# Side-chain swaps in a minibinder against a bacterial protein

The target is a bacterial pyridoxamine 5'-phosphate oxidase N-terminal domain-containing protein.

Target sequence: MAVKIPQELQEFMKGKQGWVATSSKAGVPNVSIKGSLRLLDDEHLVFADLFSMKTRKNLSENPVAAIMVFEEASKRGYMFKGATEQIGSGPLYDQTAEAIHKAMPQLPAPKYVVKVTVESIWNQSSGPDGGKQIA

Starting binder sequence: SGYTLQDVLEELLEFVDELVAEKMKEIIEDYGLTEEEVERIKEDLKNSVRLMIELAKDDVEEDDLPDFKEMFKEDARIVLKMFVKNQAKANQ

The predicted pose of the binder on its target:
Amino acid sequence: MAVKIPQELQEFMKGKQGWVATSSKAGVPNVSIKGSLRLLDDEHLVFADLFSMKTRKNLSENPVAAIMVFEEASKRGYMFKGATEQIGSGPLYDQTAEAIHKAMPQLPAPKYVVKVTVESIWNQSSGPDGGKQIA
Amino acid sequence: SGYTLQDVLEELLEFVDELVAEKMKEIIEDYGLTEEEVERIKEDLKNSVRLMIELAKDDVEEDDLPDFKEMFKEDARIVLKMFVKNQAKANQ
Repeated sequence: MAVKIPQELQEFMKGKQGWVATSSKAGVPNVSIKGSLRLLDDEHLVFADLFSMKTRKNLSENPVAAIMVFEEASKRGYMFKGATEQIGSGPLYDQTAEAIHKAMPQLPAPKYVVKVTVESIWNQSSGPDGGKQIA
Repeated sequence: SGYTLQDVLEELLEFVDELVAEKMKEIIEDYGLTEEEVERIKEDLKNSVRLMIELAKDDVEEDDLPDFKEMFKEDARIVLKMFVKNQAKANQ
């Protein structure tokens, strides 16, 4: 079930990359940095799959992800977990592909846009609130 | 094995040289570009390949490298066509 991303975290995420964790059905983990991570709305995140290999394979067989966003200076970190959808066409795909083209016109279009429905949110910051579930 | 992502990059850069050489006559004749414009596009394509590798490097593994290289060859062909068409439109 989707949860709402608190407004403070929506602001925290702006301009930050995501460490995206996925796994195969057999449970083999992978972590990859996705610089295209962005907030889609108060329940969803998106990132682009331009050249993913392990992430793409994992998501095709096990459509779940955990995404960490971290700020080194403040030691603030949050993990977003949820179900994924690999989207190869349509309005969300077109919008995301156009944004990437504008930012990096020398790249081909992405294979997929990955939409993450956020189902839980966890504080990963240093300090007494680290480890707590926010939503 | 000793086959690495750096090896893939080097092979892709050589592929770009070969691809542009193969397509040079068609590009000039069909799109009206000069040799100088084609050489600039070739260098831009090499930079695109370098960026593609940089963006991919944390998400590949050794067993994937042959497929990865073939995927990038096709991406390079697509980007070449895009650069050629953009230059031809800019020359109008």

All structures and effects on binding described here come from computational prediction, not from laboratory measurement.

## Step 1: E61L/F72Y

The E61L/F72Y pair is predicted to diminish binding sharply, so the starting design remains the parent sequence, the best so far. In it, binder Glu61 lies against target Lys54, and binder Phe72 against target Phe51. The variant cannot be placed reliably on the target. Removing a charge near lysine or adding a hydroxyl to a nonpolar contact could be responsible.

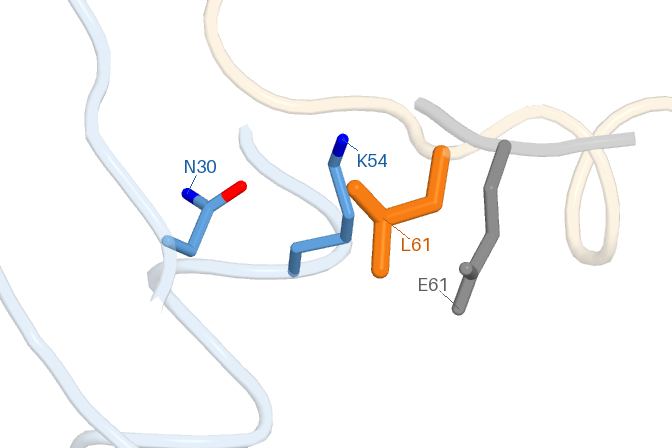
E61L overlaid on the parent pose near target Asn30 and Lys54, with the old side chain gray, the new one orange and target residues blue. Throughout, dashed lines are the polar contacts of just the one model drawn; a bond that most other predictions lack is treated as absent in the text.

## Step 2: M52Y/D64A/F72W

M52Y/D64A/F72W is expected to reduce affinity greatly and is dropped. Binder Met52 and Phe72 originally share target Phe51, while binder Asp64 touches target Met53. The variant has no dependable pose, so crowding of Phe51 by the larger rings is only a possibility.

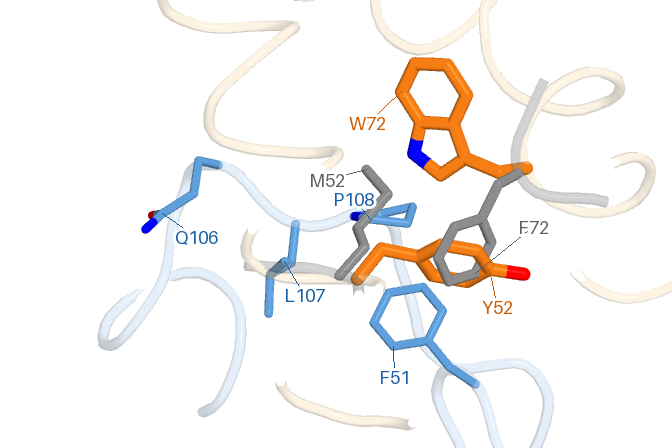
M52Y and F72W on the parent pose, with target Phe51, Gln106, Leu107 and Pro108.

## Step 3: M52L/E61D/D64G

A large loss of affinity is also predicted for M52L/E61D/D64G. The swaps alter binder contacts with target Phe51 and Pro108, Lys54, and Met53, respectively, and leave the binding mode uncertain. Although M52L and E61D are chemically mild, glycine may loosen the binder's third helix.

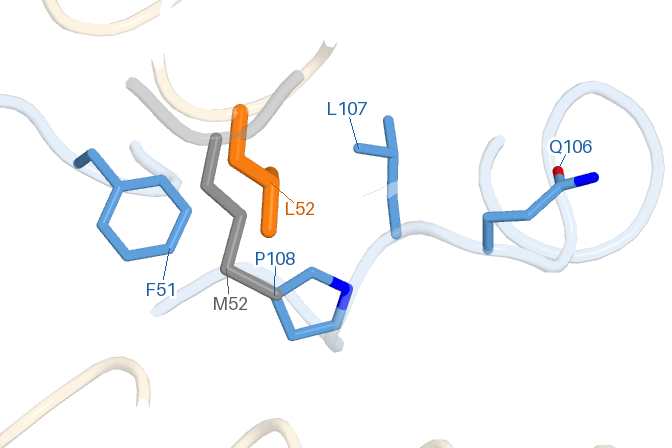
M52L beside target Phe51, Gln106, Leu107 and Pro108.

## Step 4: D59L

On its own, D59L is predicted to diminish binding severely. Asp59, in a binder loop, forms a salt bridge with target Lys34 and hydrogen bonds with target Asn30, Ser52, Thr55 and the backbone from Met53 to Thr55. A leucine side chain can supply none of this polar bonding, which probably explains why no convincing complex emerges.

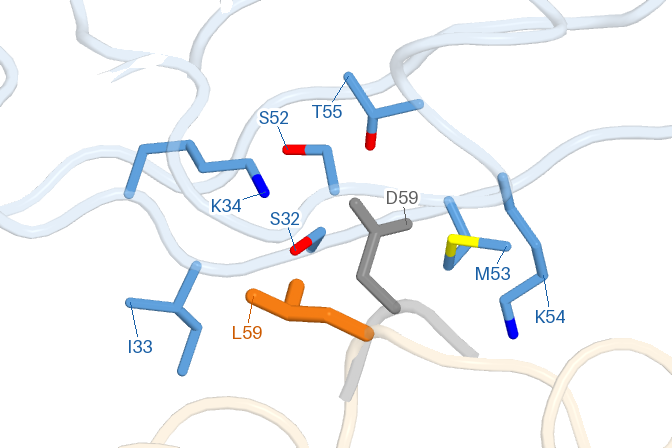
D59L on the parent pose, among target Ser32 to Lys34 and Ser52 to Thr55.

## Step 5: D58A/D75F

With D58A/D75F, expected affinity falls far below that of the parent sequence. Binder Asp58 normally hydrogen bonds to target Ser32 and the Ile33 backbone, and binder Asp75 rests against target Pro108. Both carboxylates disappear, and without a reliable pose their contributions remain unclear.

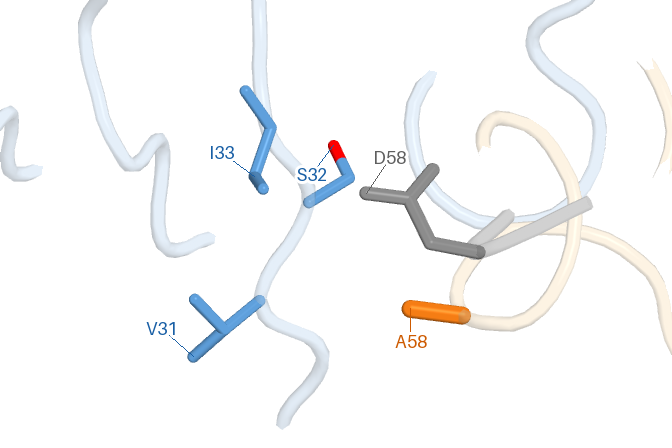
D58A beside target Val31, Ser32 and Ile33.

## Step 6: L55H/D58E/V79K

L55H/D58E/V79K is predicted to diminish binding markedly. In the parent, binder Leu55 meets target Phe51 and Leu107, and binder Val79 meets target Pro108. Polar replacements may suit these nonpolar partners poorly, and the longer Glu58 may overshoot target Ser32, but the variant's placement is unresolved.

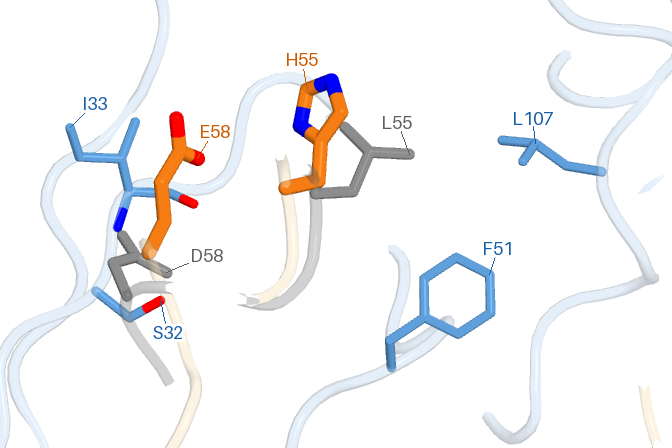
D58E and L55H on the parent pose, with target Ser32, Ile33, Phe51 and Leu107.

## Step 7: L51M/D59L

The swaps L51M/D59L are expected to reduce affinity steeply. Binder Leu51 originally touches target Gln106 and Leu107, and the modelled complex is too uncertain to show what methionine does there. Given step 4, losing Asp59 could account for the result by itself.

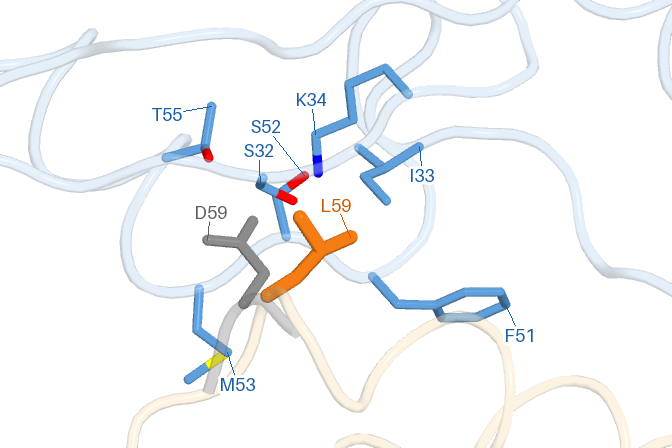
D59L on the parent pose, near target Lys34, Phe51, Ser52 and Thr55.

## Step 8: S48L/D59W

Predicted binding is much diminished by S48L/D59W, and the parent sequence stays unchanged. Leucine lacks the hydroxyl through which binder Ser48 bonds to the target Gln106 backbone, while tryptophan brings a bulky ring to the polar site of binder Asp59. No trustworthy pose results.

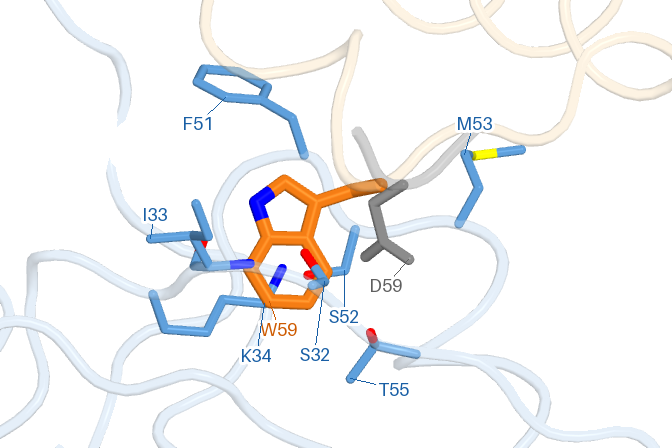
D59W on the parent pose, near target Ser32, Lys34, Ser52 and Thr55.

## Step 9: V60T/F72L

V60T/F72L is predicted to boost binding strongly, and the variant becomes the parent sequence. Binder Thr60 and Leu72 keep their predecessors' target partners, Met53 and Phe51. Elsewhere, target Lys111 gains a contact with binder Met71 and a salt bridge with binder Asp75, while binder Leu55 loses touch with target Leu107. The smaller Leu72 may let the third helix settle closer, although neither swap is tested alone.

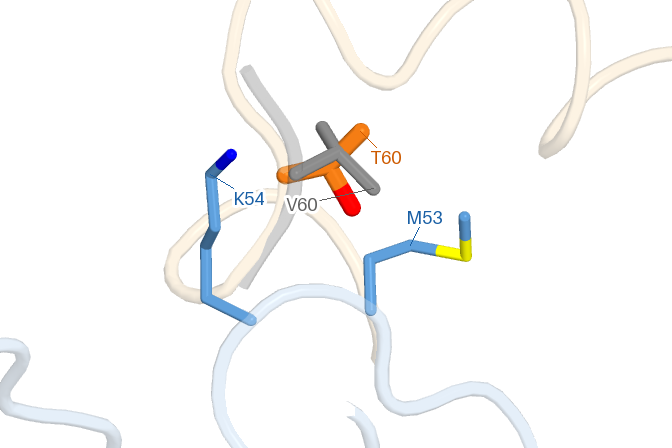
V60T beside target Met53 and Lys54.

## Step 10: A56G

A56G is expected to enhance affinity and is carried forward. Ala56, in the binder's second helix, leans on target Phe51, which glycine only grazes. Binder Asp58 also loses its hold on target Ser32. These contact changes do not explain the gain.

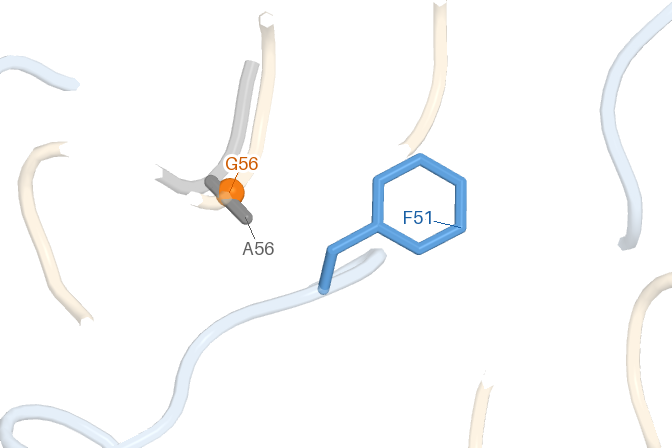
A56G beside target Phe51.

## Step 11: L55I/D64P

L55I/D64P is predicted to diminish binding heavily and is set aside. Binder Ile55 touches target Phe51 and Leu107, as Leu55 does in the current parent. Pro64 gives up Asp64's contact with target Met53 and its salt bridge to target Lys54, and binder Asp63 loses its own bridge to that lysine. Lost charge pairing is a plausible cause, though the branched isoleucine may contribute.

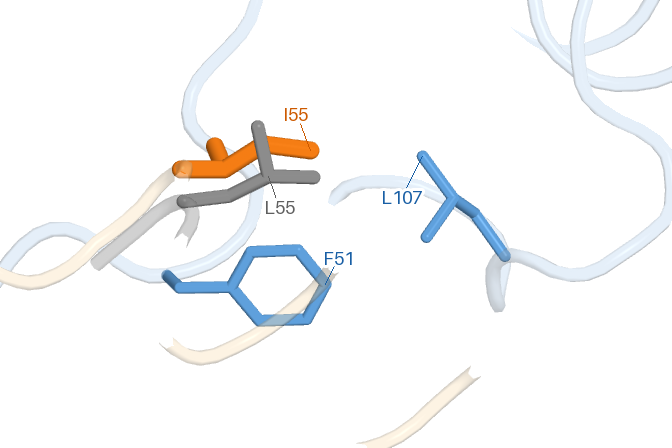
L55I beside target Phe51 and Leu107.

## Step 12: S48T/T60V/E61G

Enhanced affinity is expected from S48T/T60V/E61G, and all three swaps enter the parent sequence. Binder Thr48 rests against target Gln106 in place of serine's hydrogen bond to that backbone. The restored Val60 still meets target Met53, and Gly61 scarcely reaches target Lys54. Binder Asp58 regains its hydrogen bond to target Ser32, perhaps because the loop adjusts, but no single swap can take the credit.

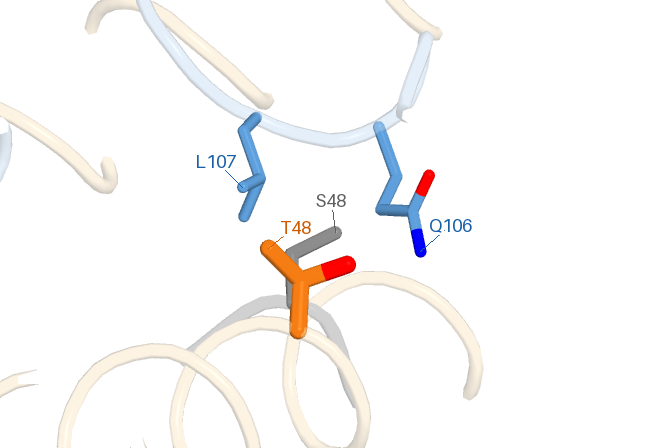
S48T beside target Gln106 and Leu107.

## Step 13: D59Y/D64W/D75W

D59Y/D64W/D75W is expected to reduce affinity drastically. These binder aspartates form salt bridges with target Lys34, Lys54 and Lys111, respectively. Large neutral rings cannot replace that pairing, a likely reason the variant finds no credible position.

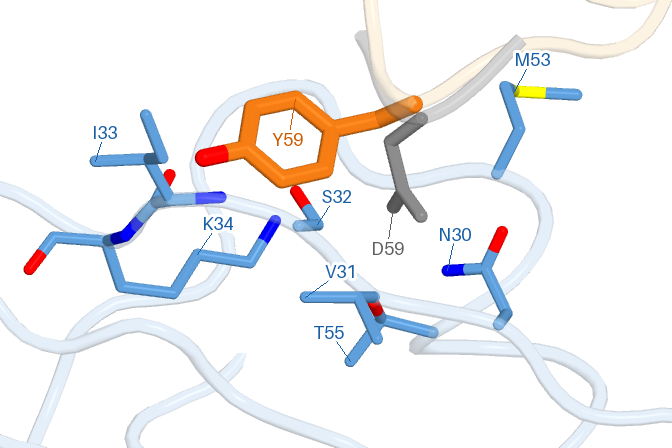
D59Y on the parent pose, among target Asn30 to Lys34, Met53 and Thr55.

## Step 14: D58I/V60T/D63I

For D58I/V60T/D63I, the prediction is greatly diminished binding. Isoleucine can reproduce neither binder Asp58's hydrogen bonds to target Ser32 and Ile33 nor binder Asp63's bridge to target Lys54, and the pose becomes uncertain. Because Thr60 is tolerated in earlier parents, the lost aspartates are the likelier cause.

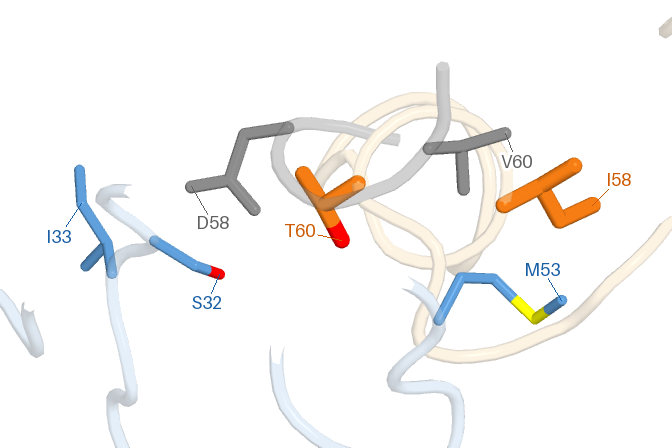
D58I and V60T on the parent pose, with target Ser32, Ile33 and Met53.

## Step 15: G61I/D64Q/M82Y

G61I/D64Q/M82Y is expected to reduce affinity by a wide margin. Binder Ile61 reaches target Lys54, and Gln64 trades the salt bridge with that lysine for a hydrogen bond to the target Met53 backbone. Binder Tyr82 loses methionine's contact with target Gln106, while target Ser32 switches its hydrogen bond from binder Asp58 to Asp59. The new contacts apparently fail to offset the losses.

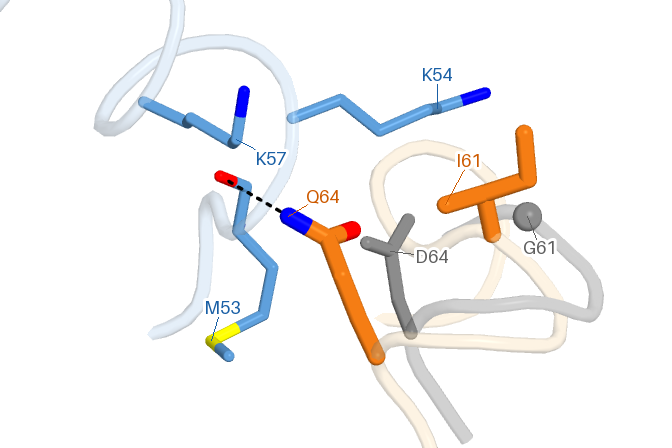
D64Q and G61I beside target Met53, Lys54 and Lys57.

## Step 16: M71E

M71E leaves predicted binding essentially unchanged, and the parent sequence is retained. Binder Met71 touches target Phe51, Met53 and Lys111, whereas glutamate forms a salt bridge with target Arg56. The charge pair seems roughly to compensate for the lost packing.

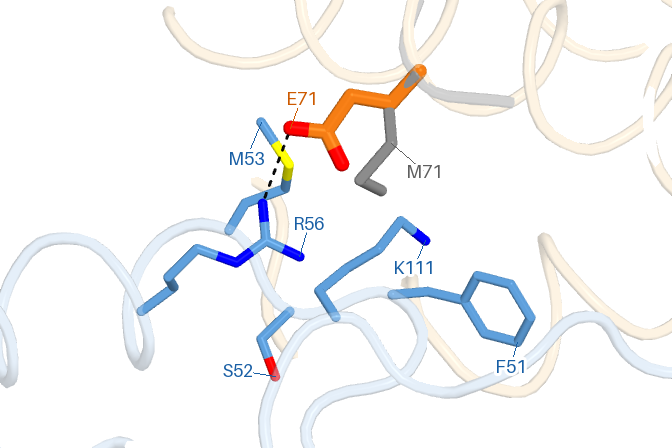
M71E among target Phe51, Ser52, Met53, Arg56 and Lys111.

## Step 17: L51G/F68D/L72Q

L51G/F68D/L72Q is predicted to diminish binding profoundly. Binder Leu51 covers target Met104, Gln106 and Leu107, while binder Phe68 and Leu72 cover target Met53 and Phe51, respectively. Stripping away so much nonpolar surface probably explains the lack of a well-defined complex.

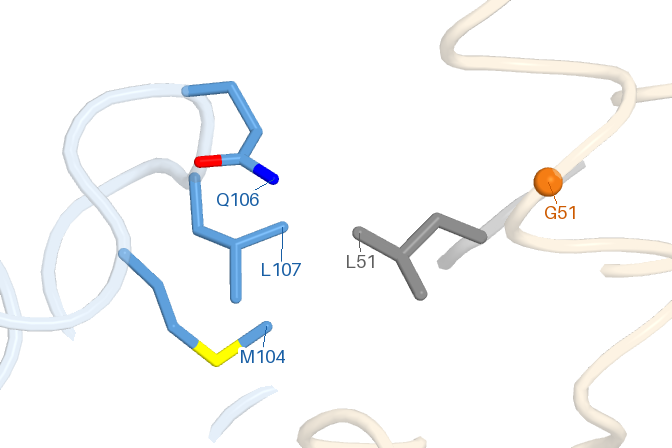
L51G on the parent pose, with target Met104, Gln106 and Leu107.

## The design with S48T/A56G/E61G/F72L

The best design overall comes from step 12 and is predicted to bind far better than the start, with a confidently modelled interface.

Final binder sequence: SGYTLQDVLEELLEFVDELVAEKMKEIIEDYGLTEEEVERIKEDLKNTVRLMIELGKDDVGEDDLPDFKEMLKEDARIVLKMFVKNQAKANQ

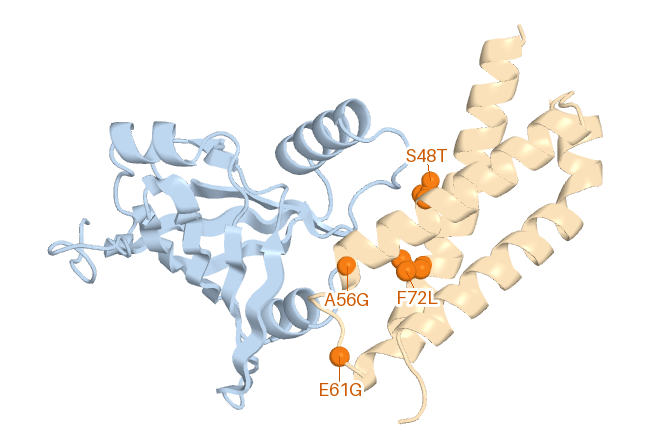
The final complex, with the target pale blue, the binder pale orange and side chains that differ from the start as orange spheres.

## What the target wants from a binder

The predictions favor an acidic binder loop flanked by helices with nonpolar faces. Binder Asp59 has the clearest support, engaging target Lys34 and the surrounding polar groups. Evidence from combined swaps also favors keeping binder Asp58 at target Ser32 and Ile33, Asp63 and Asp64 at target Lys54, and Asp75 at target Lys111.

Target Phe51 is well served by binder Met52, Leu55 and Leu72, and target Met53 by binder Val60 and Phe68. Binder Thr48, Leu51, Val79, Met82 and Phe83 cover the target loop from Met104 to Pro108. On the binder, glycine is favored over alanine at position 56 and accepted at 61, while position 71 takes methionine or glutamate.

The predictions disfavor hydrophobic replacements for the interface aspartates, above all Asp59. They also disfavor combinations that put larger rings beside target Phe51, polar groups at binder positions 55, 68, 72 or 79, or uncharged residues at binder position 64.